Changing a nanobody at the surface of a DUF1653 domain-containing protein

The binder covers a patch of strands and neighboring loops on the target, a DUF1653 domain-containing protein. The strands offer a largely hydrophobic face, bordered by acidic side chains and exposed backbone. The binder is a 126-residue nanobody that reaches this surface with its three CDR loops and part of its framework.

Target sequence: MSDVPQPGTMWRHYNGKQYEVLAIANIASENPRYPVTVIYVGDNGNIWTRDASDWHRSMTLIEDRKCN

Starting nanobody: QVQLQESGGGLVAAGGSLRLSCAASGNGYSVILMGWYRQAPGKERELVASITEYGRERYADSVKGRFTISRDNAKNTVYLAMASLKPEDTAVYYCAALFLRRGGDPDEPDEPYQYWGQGTQVTVSS

The predicted pose of the binder on its target:
């Protein structure tokens, strides 16, 4: 399964806060100095980055079950 | 390099309306997030509204139902329609835009940049 979240998706941190994935930097990198990086935003407008390999440790995808 | 030009601020009576606009220039880059922040005297800058490349809008609780953000993708311009204005909305309003600059070789990583406008004063008289 894909380890990299898709831009435009919403995620919930285990602390309850929600985030939107804005973009993925270094998407094709295999160089450890330039890891694949998630750029995301919280509800207060703060912009964050995180190594994509660490994304799923704390984030769970928010899904709209009505369409499924 | 990237420039943000705000307009539309001013003085308005309580209950009135204003429309702010912010145009981003700087050719060749996609804007992944645009929004408005405000700072009143003695207070920290806070998010008012933002809109992402994917259309998701965010609003501060204090403006929900009264303010609407929108954008014109062709012009990299964001608008803030402000209705039912209150004296508490008095502040300097700043436009902000986030870009992702793609690197061109193995030693040049992709870099996000956030740019800020100069600010425009909104004053709501009671």
């Amino acid at each position: 399964m894909s380890d990299v979240p898709q831009p435009g998706t919403m995620w919930r941190h285990y602390n309850g806060k929600q985030y939107e994935v804005l973009a993925i930097a270094n998407i094709a990198s295999e160089n450890p100095r330039y890891p694949v990086t998630v750029i995301y935003v919280g509800d207060n407008g703060n912009i964050w980055t995180r190594d994509a390999s660490d994304w799923h440790r704390s984030m769970t995808l928010i899904e709209d079950r009505k369409c499924n | 390099q990237v420039q943000l030009q705000e307009s539309g601020g001013g003085l308005v009576a309580a209950g009135g309306s204003l429309r702010l606009s912010c145009a981003a220039s700087g050719n060749g880059y996609s804007v992944i997030l645009m929004g408005w922040y405000r700072q009143a005297p003695g207070k920290e800058r806070e998010l008012v509204a933002s809109i992402t490349e994917y259309g998701r809008e965010r609003y501060a609780d204090s403006v929900k139902g009264r303010f609407t953000i929108s954008r014109d993708n062709a012009k990299n311009t964001v608008y803030l329609a402000m209705a039912s204005l209150k004296p508490e909305d008095t502040a300097v309003y700043y436009c902000a835009a986030l870009f992702l600059r793609r690197g061109g070789d193995p030693d040049e990583p992709d870099e996000p940049y956030q740019y800020w406008g100069q600010g425009t004063q909104v004053t709501v008289s009671s």

Residues are numbered sequentially along each chain, without antibody numbering conventions. All structures and outcomes here are computed predictions, not measurements. Each mutant is made from the running best, initially the starting nanobody, and compared with it.

1. What is the expected effect of D107S, in CDR3? Result: Binding is expected to stay about the same, so Asp107 remains. Both aspartate and serine hydrogen-bond to target Tyr34 through their backbone, which probably explains why the side chain matters little.

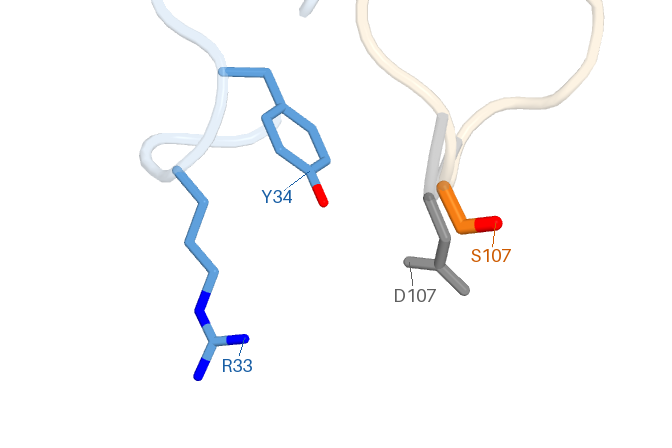
D107S near target Arg33 and Tyr34, with the old side chain gray, the new one orange and target residues blue. Here and below, any dashes link polar atoms that lie close in one sampled model; the text goes by what most predictions agree on, which may be fewer bonds.

2. What is the verdict on L100E, in CDR3? Result: Unfavorable, with much weaker predicted binding. Binder Leu100 rests against target Ile39, and a charged glutamate is likely a poor match for that nonpolar neighbor. The mutant cannot be placed reliably on the target, so its contacts are unknown. Leucine stays.

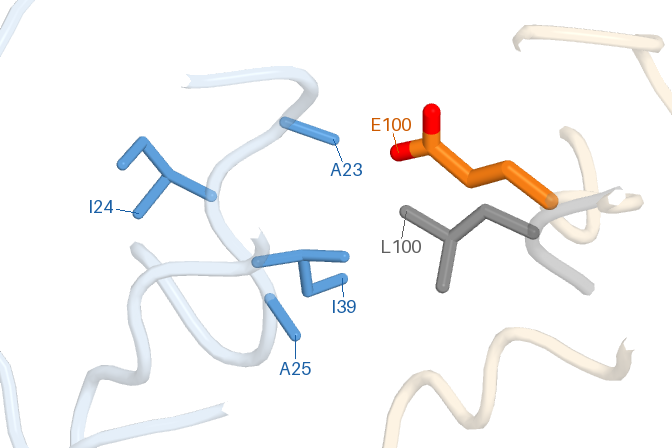
L100E with target Ala23, Ile24, Ala25 and Ile39.

3. Does R56W, in CDR2, cost any binding? Result: Yes, binding is predicted to fall. Binder Arg56 lies against target Met10 and forms a salt bridge with target Glu20. Tryptophan still touches Glu20, hydrogen-bonds to the target's Gly8 backbone and reaches its tail at Arg65, Lys66 and Cys67. These contacts apparently cannot replace the charge pair and the Met10 packing, and arginine stays.

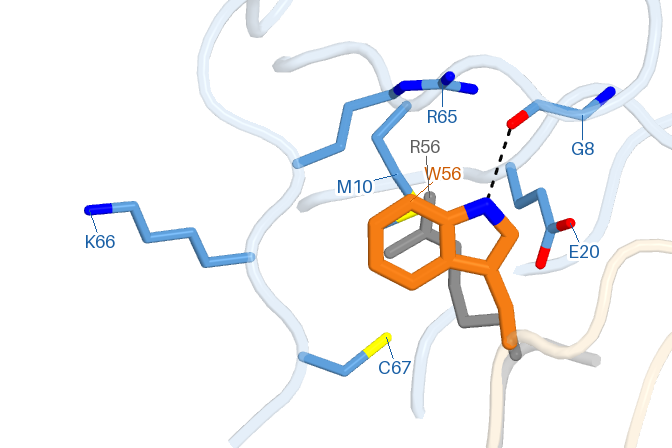
R56W with target Gly8, Met10, Glu20 and Arg65 to Cys67.

4. Does Q114L, in CDR3, qualify as an improvement? Result: It qualifies; predicted binding goes up, and this mutant becomes the running best. Glutamine only grazes target Ile47, whereas leucine packs against it, and binder Leu33 gains contact with target Val41. A nonpolar side chain seems better suited to this hydrophobic face.

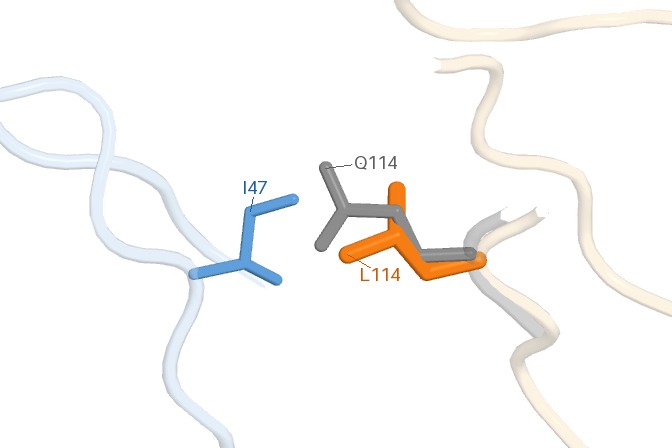
Q114L beside target Ile47.

5. Is binding tighter, looser or the same with Y54T, in CDR2? Result: Looser in the prediction, so Tyr54 stays. The tyrosine covers target Pro7, Gly8 and Leu22 and hydrogen-bonds to the Leu22 backbone. Threonine merely brushes target Glu20 and is probably too short to stand in for the ring. Binder Leu33 picks up Leu22, but binder Arg58 stops packing against target Asp43.

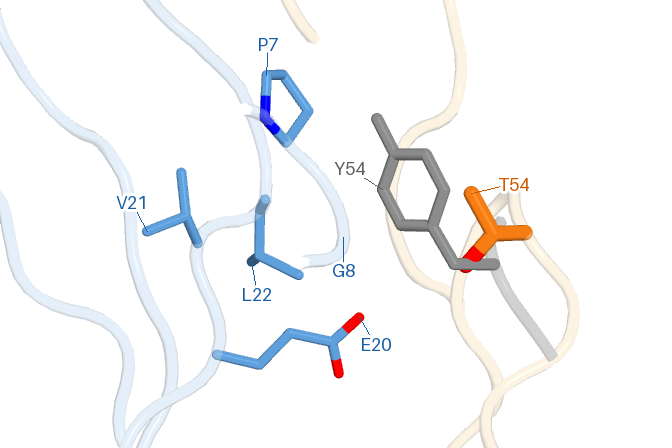
Y54T with target Pro7, Gly8, Glu20, Val21 and Leu22.

6. How is D107G expected to affect binding? Result: It is expected to have essentially no effect, and the change is not kept. In the running best, binder Asp107 only skims target Tyr34, and glycine does likewise. Removing this side chain seems to take little from the interface.

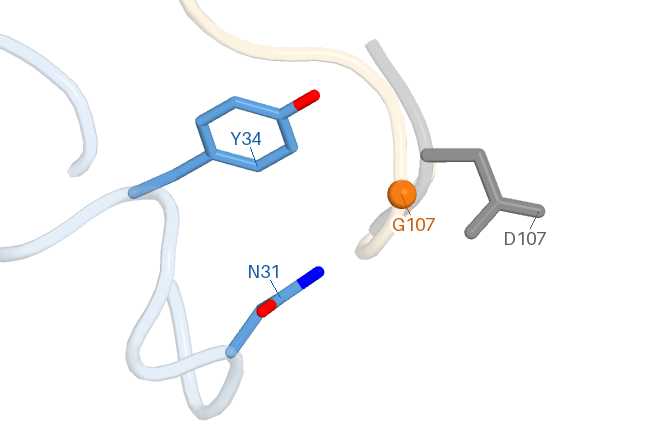
D107G near target Asn31 and Tyr34.

7. What is the verdict on D110L, in CDR3? Result: Unfavorable; modelled binding is far weaker, and Asp110 stays. The aspartate sits against target Ala25 and hydrogen-bonds with target Asn26, involving the backbone of each chain. Leucine hardly reaches either residue, and binder Arg102 loses its hydrogen bond to the target's Ile24 backbone. A small polar side chain may help hold CDR3 along this stretch.

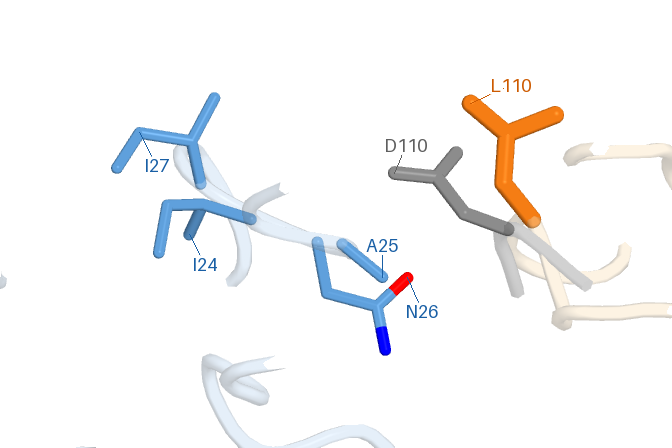
D110L with target Ile24, Ala25, Asn26 and Ile27.

8. Does L98I, in CDR3, cost any binding? Result: Yes, a great deal in the prediction, so Leu98 stays. Both side chains pack against target Ile47, so the direct contact does not explain the drop. Elsewhere, binder Tyr54 lets go of target Leu22 and binder Leu100 leaves target Ala25, while binder Ile32 gains Leu22. Isoleucine branches closer to the backbone and may disturb how the loops sit.

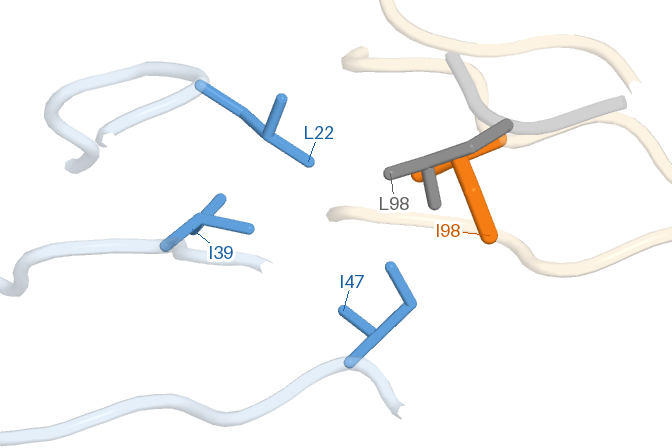
L98I with target Leu22, Ile39 and Ile47.

9. Do L33S in CDR1 and R56Y in CDR2 together qualify as an improvement? Result: They do not; predicted binding drops steeply, and neither is kept. Binder Leu33 touches target Val41, while serine makes no lasting contact. Tyrosine at 56 lies against target Met10, Glu20 and Cys67 but lacks arginine's salt bridge to Glu20 and hydrogen bond to the target's Gly8 backbone. Either change, or both, could be responsible.

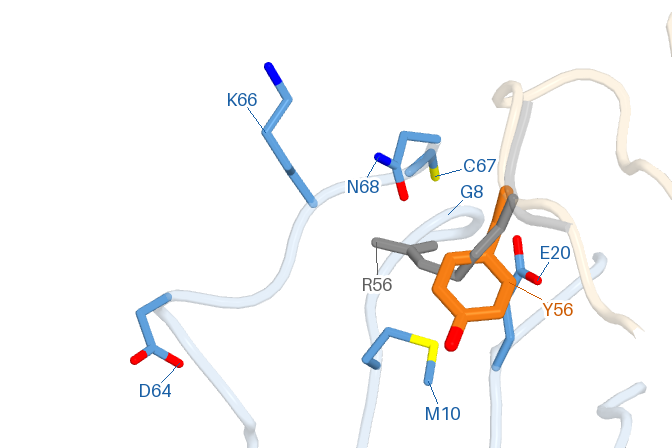
R56Y with target Gly8, Met10, Glu20 and tail residues including Cys67.

10. Tighter, looser or the same with T52S, in CDR2? Result: Tighter in the prediction, making this the running best. Serine keeps threonine's hydrogen bond to target Glu20 but gives up its packing against Glu20 and target Leu22. Binder Tyr54 also leaves Leu22, while binder Leu33 gains Leu22 and target Ile47, and binder Ile32 gains target Ala23. Losing a methyl group may let CDR1 settle closer to the hydrophobic face.

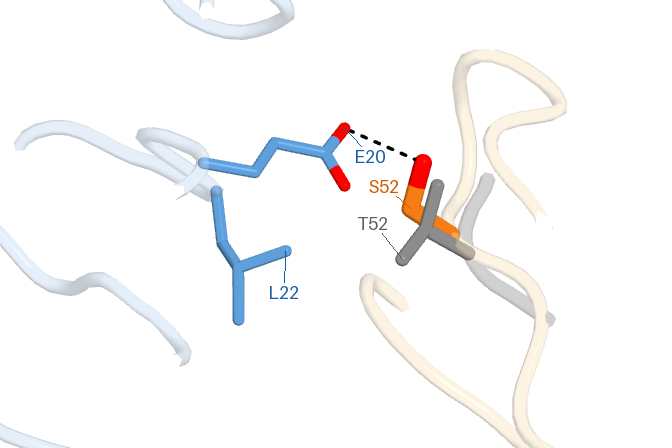
T52S beside target Glu20 and Leu22.

11. What effect is expected from L100D? Result: It is expected to diminish binding greatly, so Leu100 stays. Aspartate loses leucine's contact with target Ile39 and finds no stable partner, and binder Ile32 comes away from target Ala23. Together with L100E, this suggests that a negative charge is unwelcome beside these nonpolar residues.

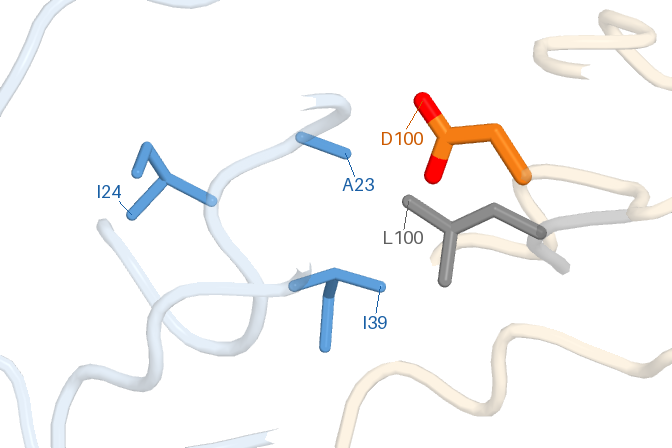
L100D with target Ala23, Ile24 and Ile39.

12. What is the verdict on S52H? Result: Unfavorable, with a large predicted loss, and Ser52 stays. Histidine trades the hydrogen bond to target Glu20 for packing against target Leu22 and a hydrogen bond to its backbone. Binder Leu33 loses target Ile47, and binder Arg56 loses a salt bridge to Glu63 in the target's tail. With serine ahead of both threonine and histidine, this position appears to favor a small hydroxyl side chain.

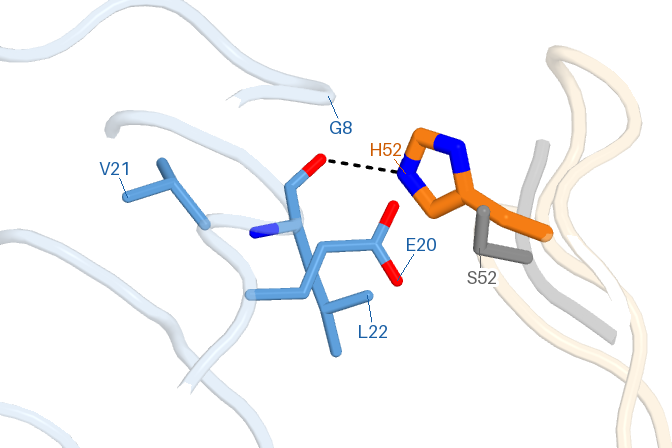
S52H with target Gly8, Glu20, Val21 and Leu22.

13. Does R58G, in CDR2, cost any binding? Result: Yes, much of the predicted binding is lost, so Arg58 stays. The arginine forms salt bridges with target Glu20 and Asp43, while glycine makes no lasting contact. Binder framework residue Leu47 also parts from target Asn44. The long, positive side chain probably anchors this acidic edge.

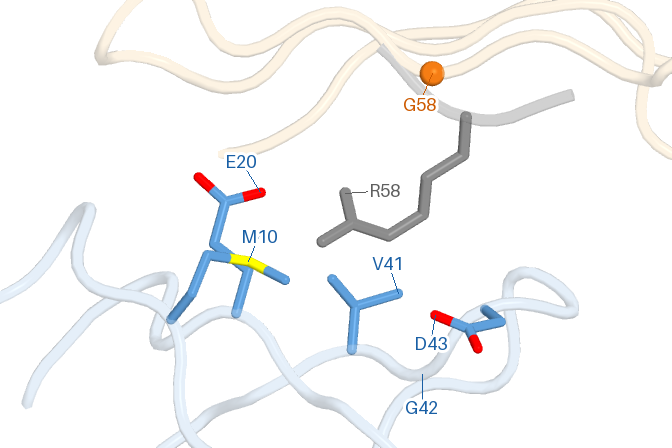
R58G with target Met10, Glu20, Val41, Gly42 and Asp43.

14. Does D107E qualify as an improvement? Result: It does not; predicted binding is about flat, and Asp107 stays. Where aspartate grazes target Tyr34, the longer glutamate hydrogen-bonds to target Asn31. A bond at the rim may add little because water can satisfy the same groups.

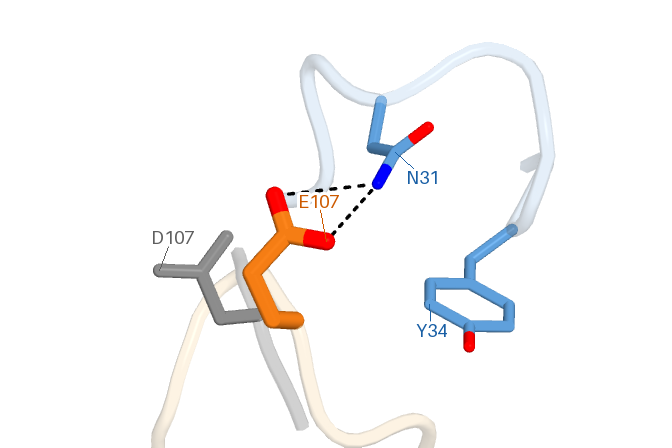
D107E near target Asn31 and Tyr34.

15. Tighter, looser or the same with D110Y? Result: Looser in the model, so Asp110 stays. Tyrosine keeps the hydrogen bond from its own backbone to target Asn26, but loses the bond to Asn26's backbone and the packing against target Ala25. As with D110L, binder Arg102 releases the target's Ile24 backbone, suggesting that Asp110 helps position other parts of its loop.

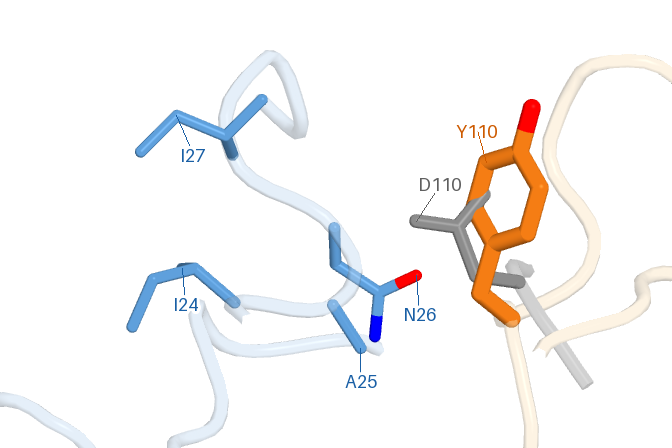
D110Y with target Ile24, Ala25, Asn26 and Ile27.

16. What is the expected effect of L33Y in CDR1 together with P112Y in CDR3? Result: The pair is expected to enhance binding, and this mutant becomes the running best. Tyrosine at 33 retains leucine's contacts with target Leu22, Val41 and Ile47. Tyrosine at 112 keeps proline's contact with target Ile39 and extends to target Ala25 and Thr49. Binder Tyr37 also gains packing against target Gly45. The broad rings plausibly cover the face more fully, though neither change can be credited alone.

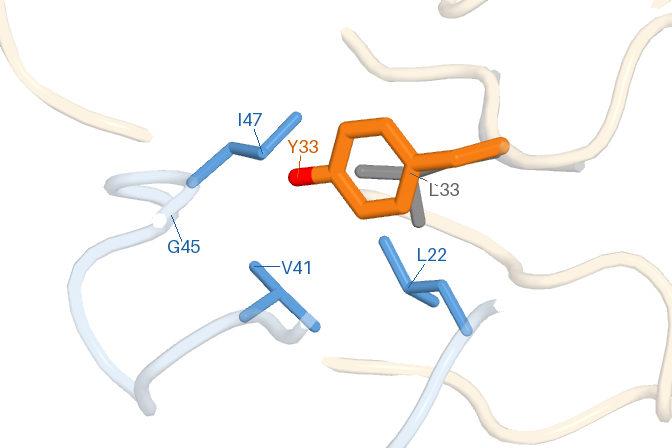
L33Y with target Leu22, Val41, Gly45 and Ile47.

17. What is the verdict on Y54E? Result: Unfavorable; computed binding is much weaker, and Tyr54 stays. Glutamate loses the ring's contacts with target Pro7 and Gly8 and makes no steady ones of its own. The whole binder shifts: its Tyr33 leaves target Val41 and Ile47, while its framework makes new hydrogen bonds to target Asp43 and Asn44. As with Y54T, the missing ring is a likely cause, perhaps compounded here by a negative charge near target Glu20.

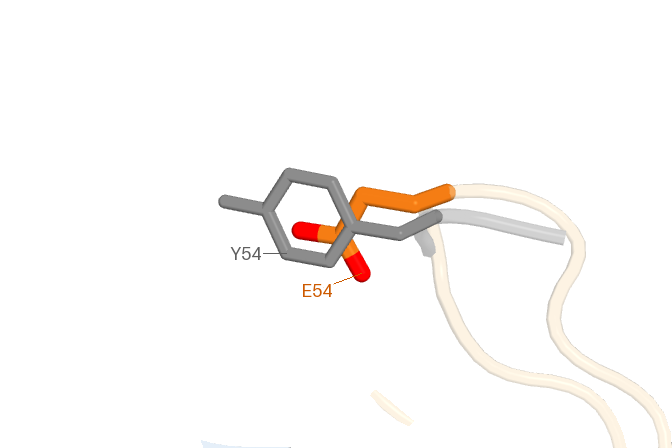
Y54E, with the old binder laid onto the new pose and no target residue close enough to draw.

18. Do I32Y in CDR1 and L98A in CDR3 together cost any binding? Result: Yes, predicted binding falls, and neither is kept. Isoleucine at 32 only brushes target Leu22 and Ala23, whereas tyrosine packs against both and target Ile39. Alanine at 98, however, scarcely reaches target Ile47, and binder Arg58 loses its salt bridge to target Asp43. These losses may outweigh the added packing, but the roles of the two changes cannot be separated.

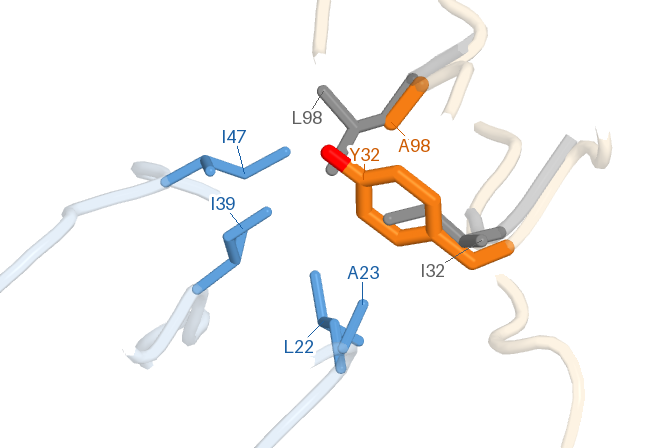
I32Y and L98A with target Leu22, Ala23, Ile39 and Ile47.

The best design overall is the mutant from trial 16, carrying L33Y, T52S, P112Y and Q114L. Its interface is confidently modelled, and its predicted binding is far better than that of the starting nanobody.

Final nanobody: QVQLQESGGGLVAAGGSLRLSCAASGNGYSVIYMGWYRQAPGKERELVASISEYGRERYADSVKGRFTISRDNAKNTVYLAMASLKPEDTAVYYCAALFLRRGGDPDEPDEYYLYWGQGTQVTVSS

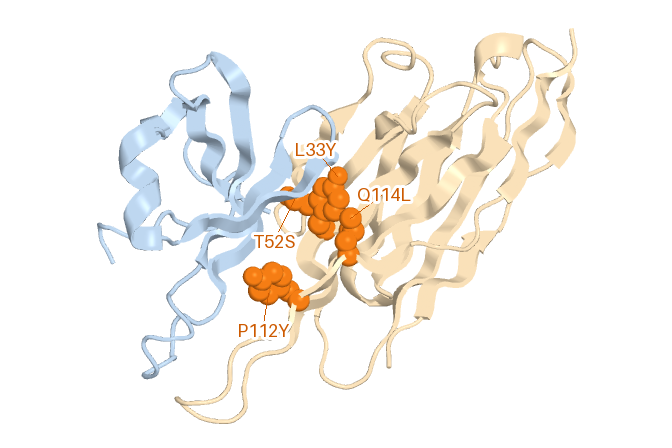
The final complex, with the target pale blue, the binder pale orange and the side chains that differ from the start shown as orange spheres.

What does this target want from a binder? The predictions favor nonpolar and aromatic cover over the target's Leu22, Ile39, Val41 and Ile47. The binder supplies it with Leu98, Leu114 and the jointly tested Tyr33 and Tyr112, while its Tyr54 ring covers target Pro7 and Gly8.

At the acidic edge, the predictions favor arginines at binder positions 56 and 58, paired with target Glu20 and, for Arg58, target Asp43. A small serine at binder position 52 adds a hydrogen bond to Glu20. Along target Ile24 to Asn26, they favor keeping binder Asp110 and the accompanying backbone bond made by binder Arg102.

On the binder, the predictions argue against acidic residues at 54 or 100, shortening 54, bulk at 52, leucine or tyrosine at 110, and losing either CDR2 arginine. Even swapping leucine for isoleucine at 98 is strongly disfavored. Position 107 tolerates serine, glycine and glutamate, with no clear predicted gain from any of them.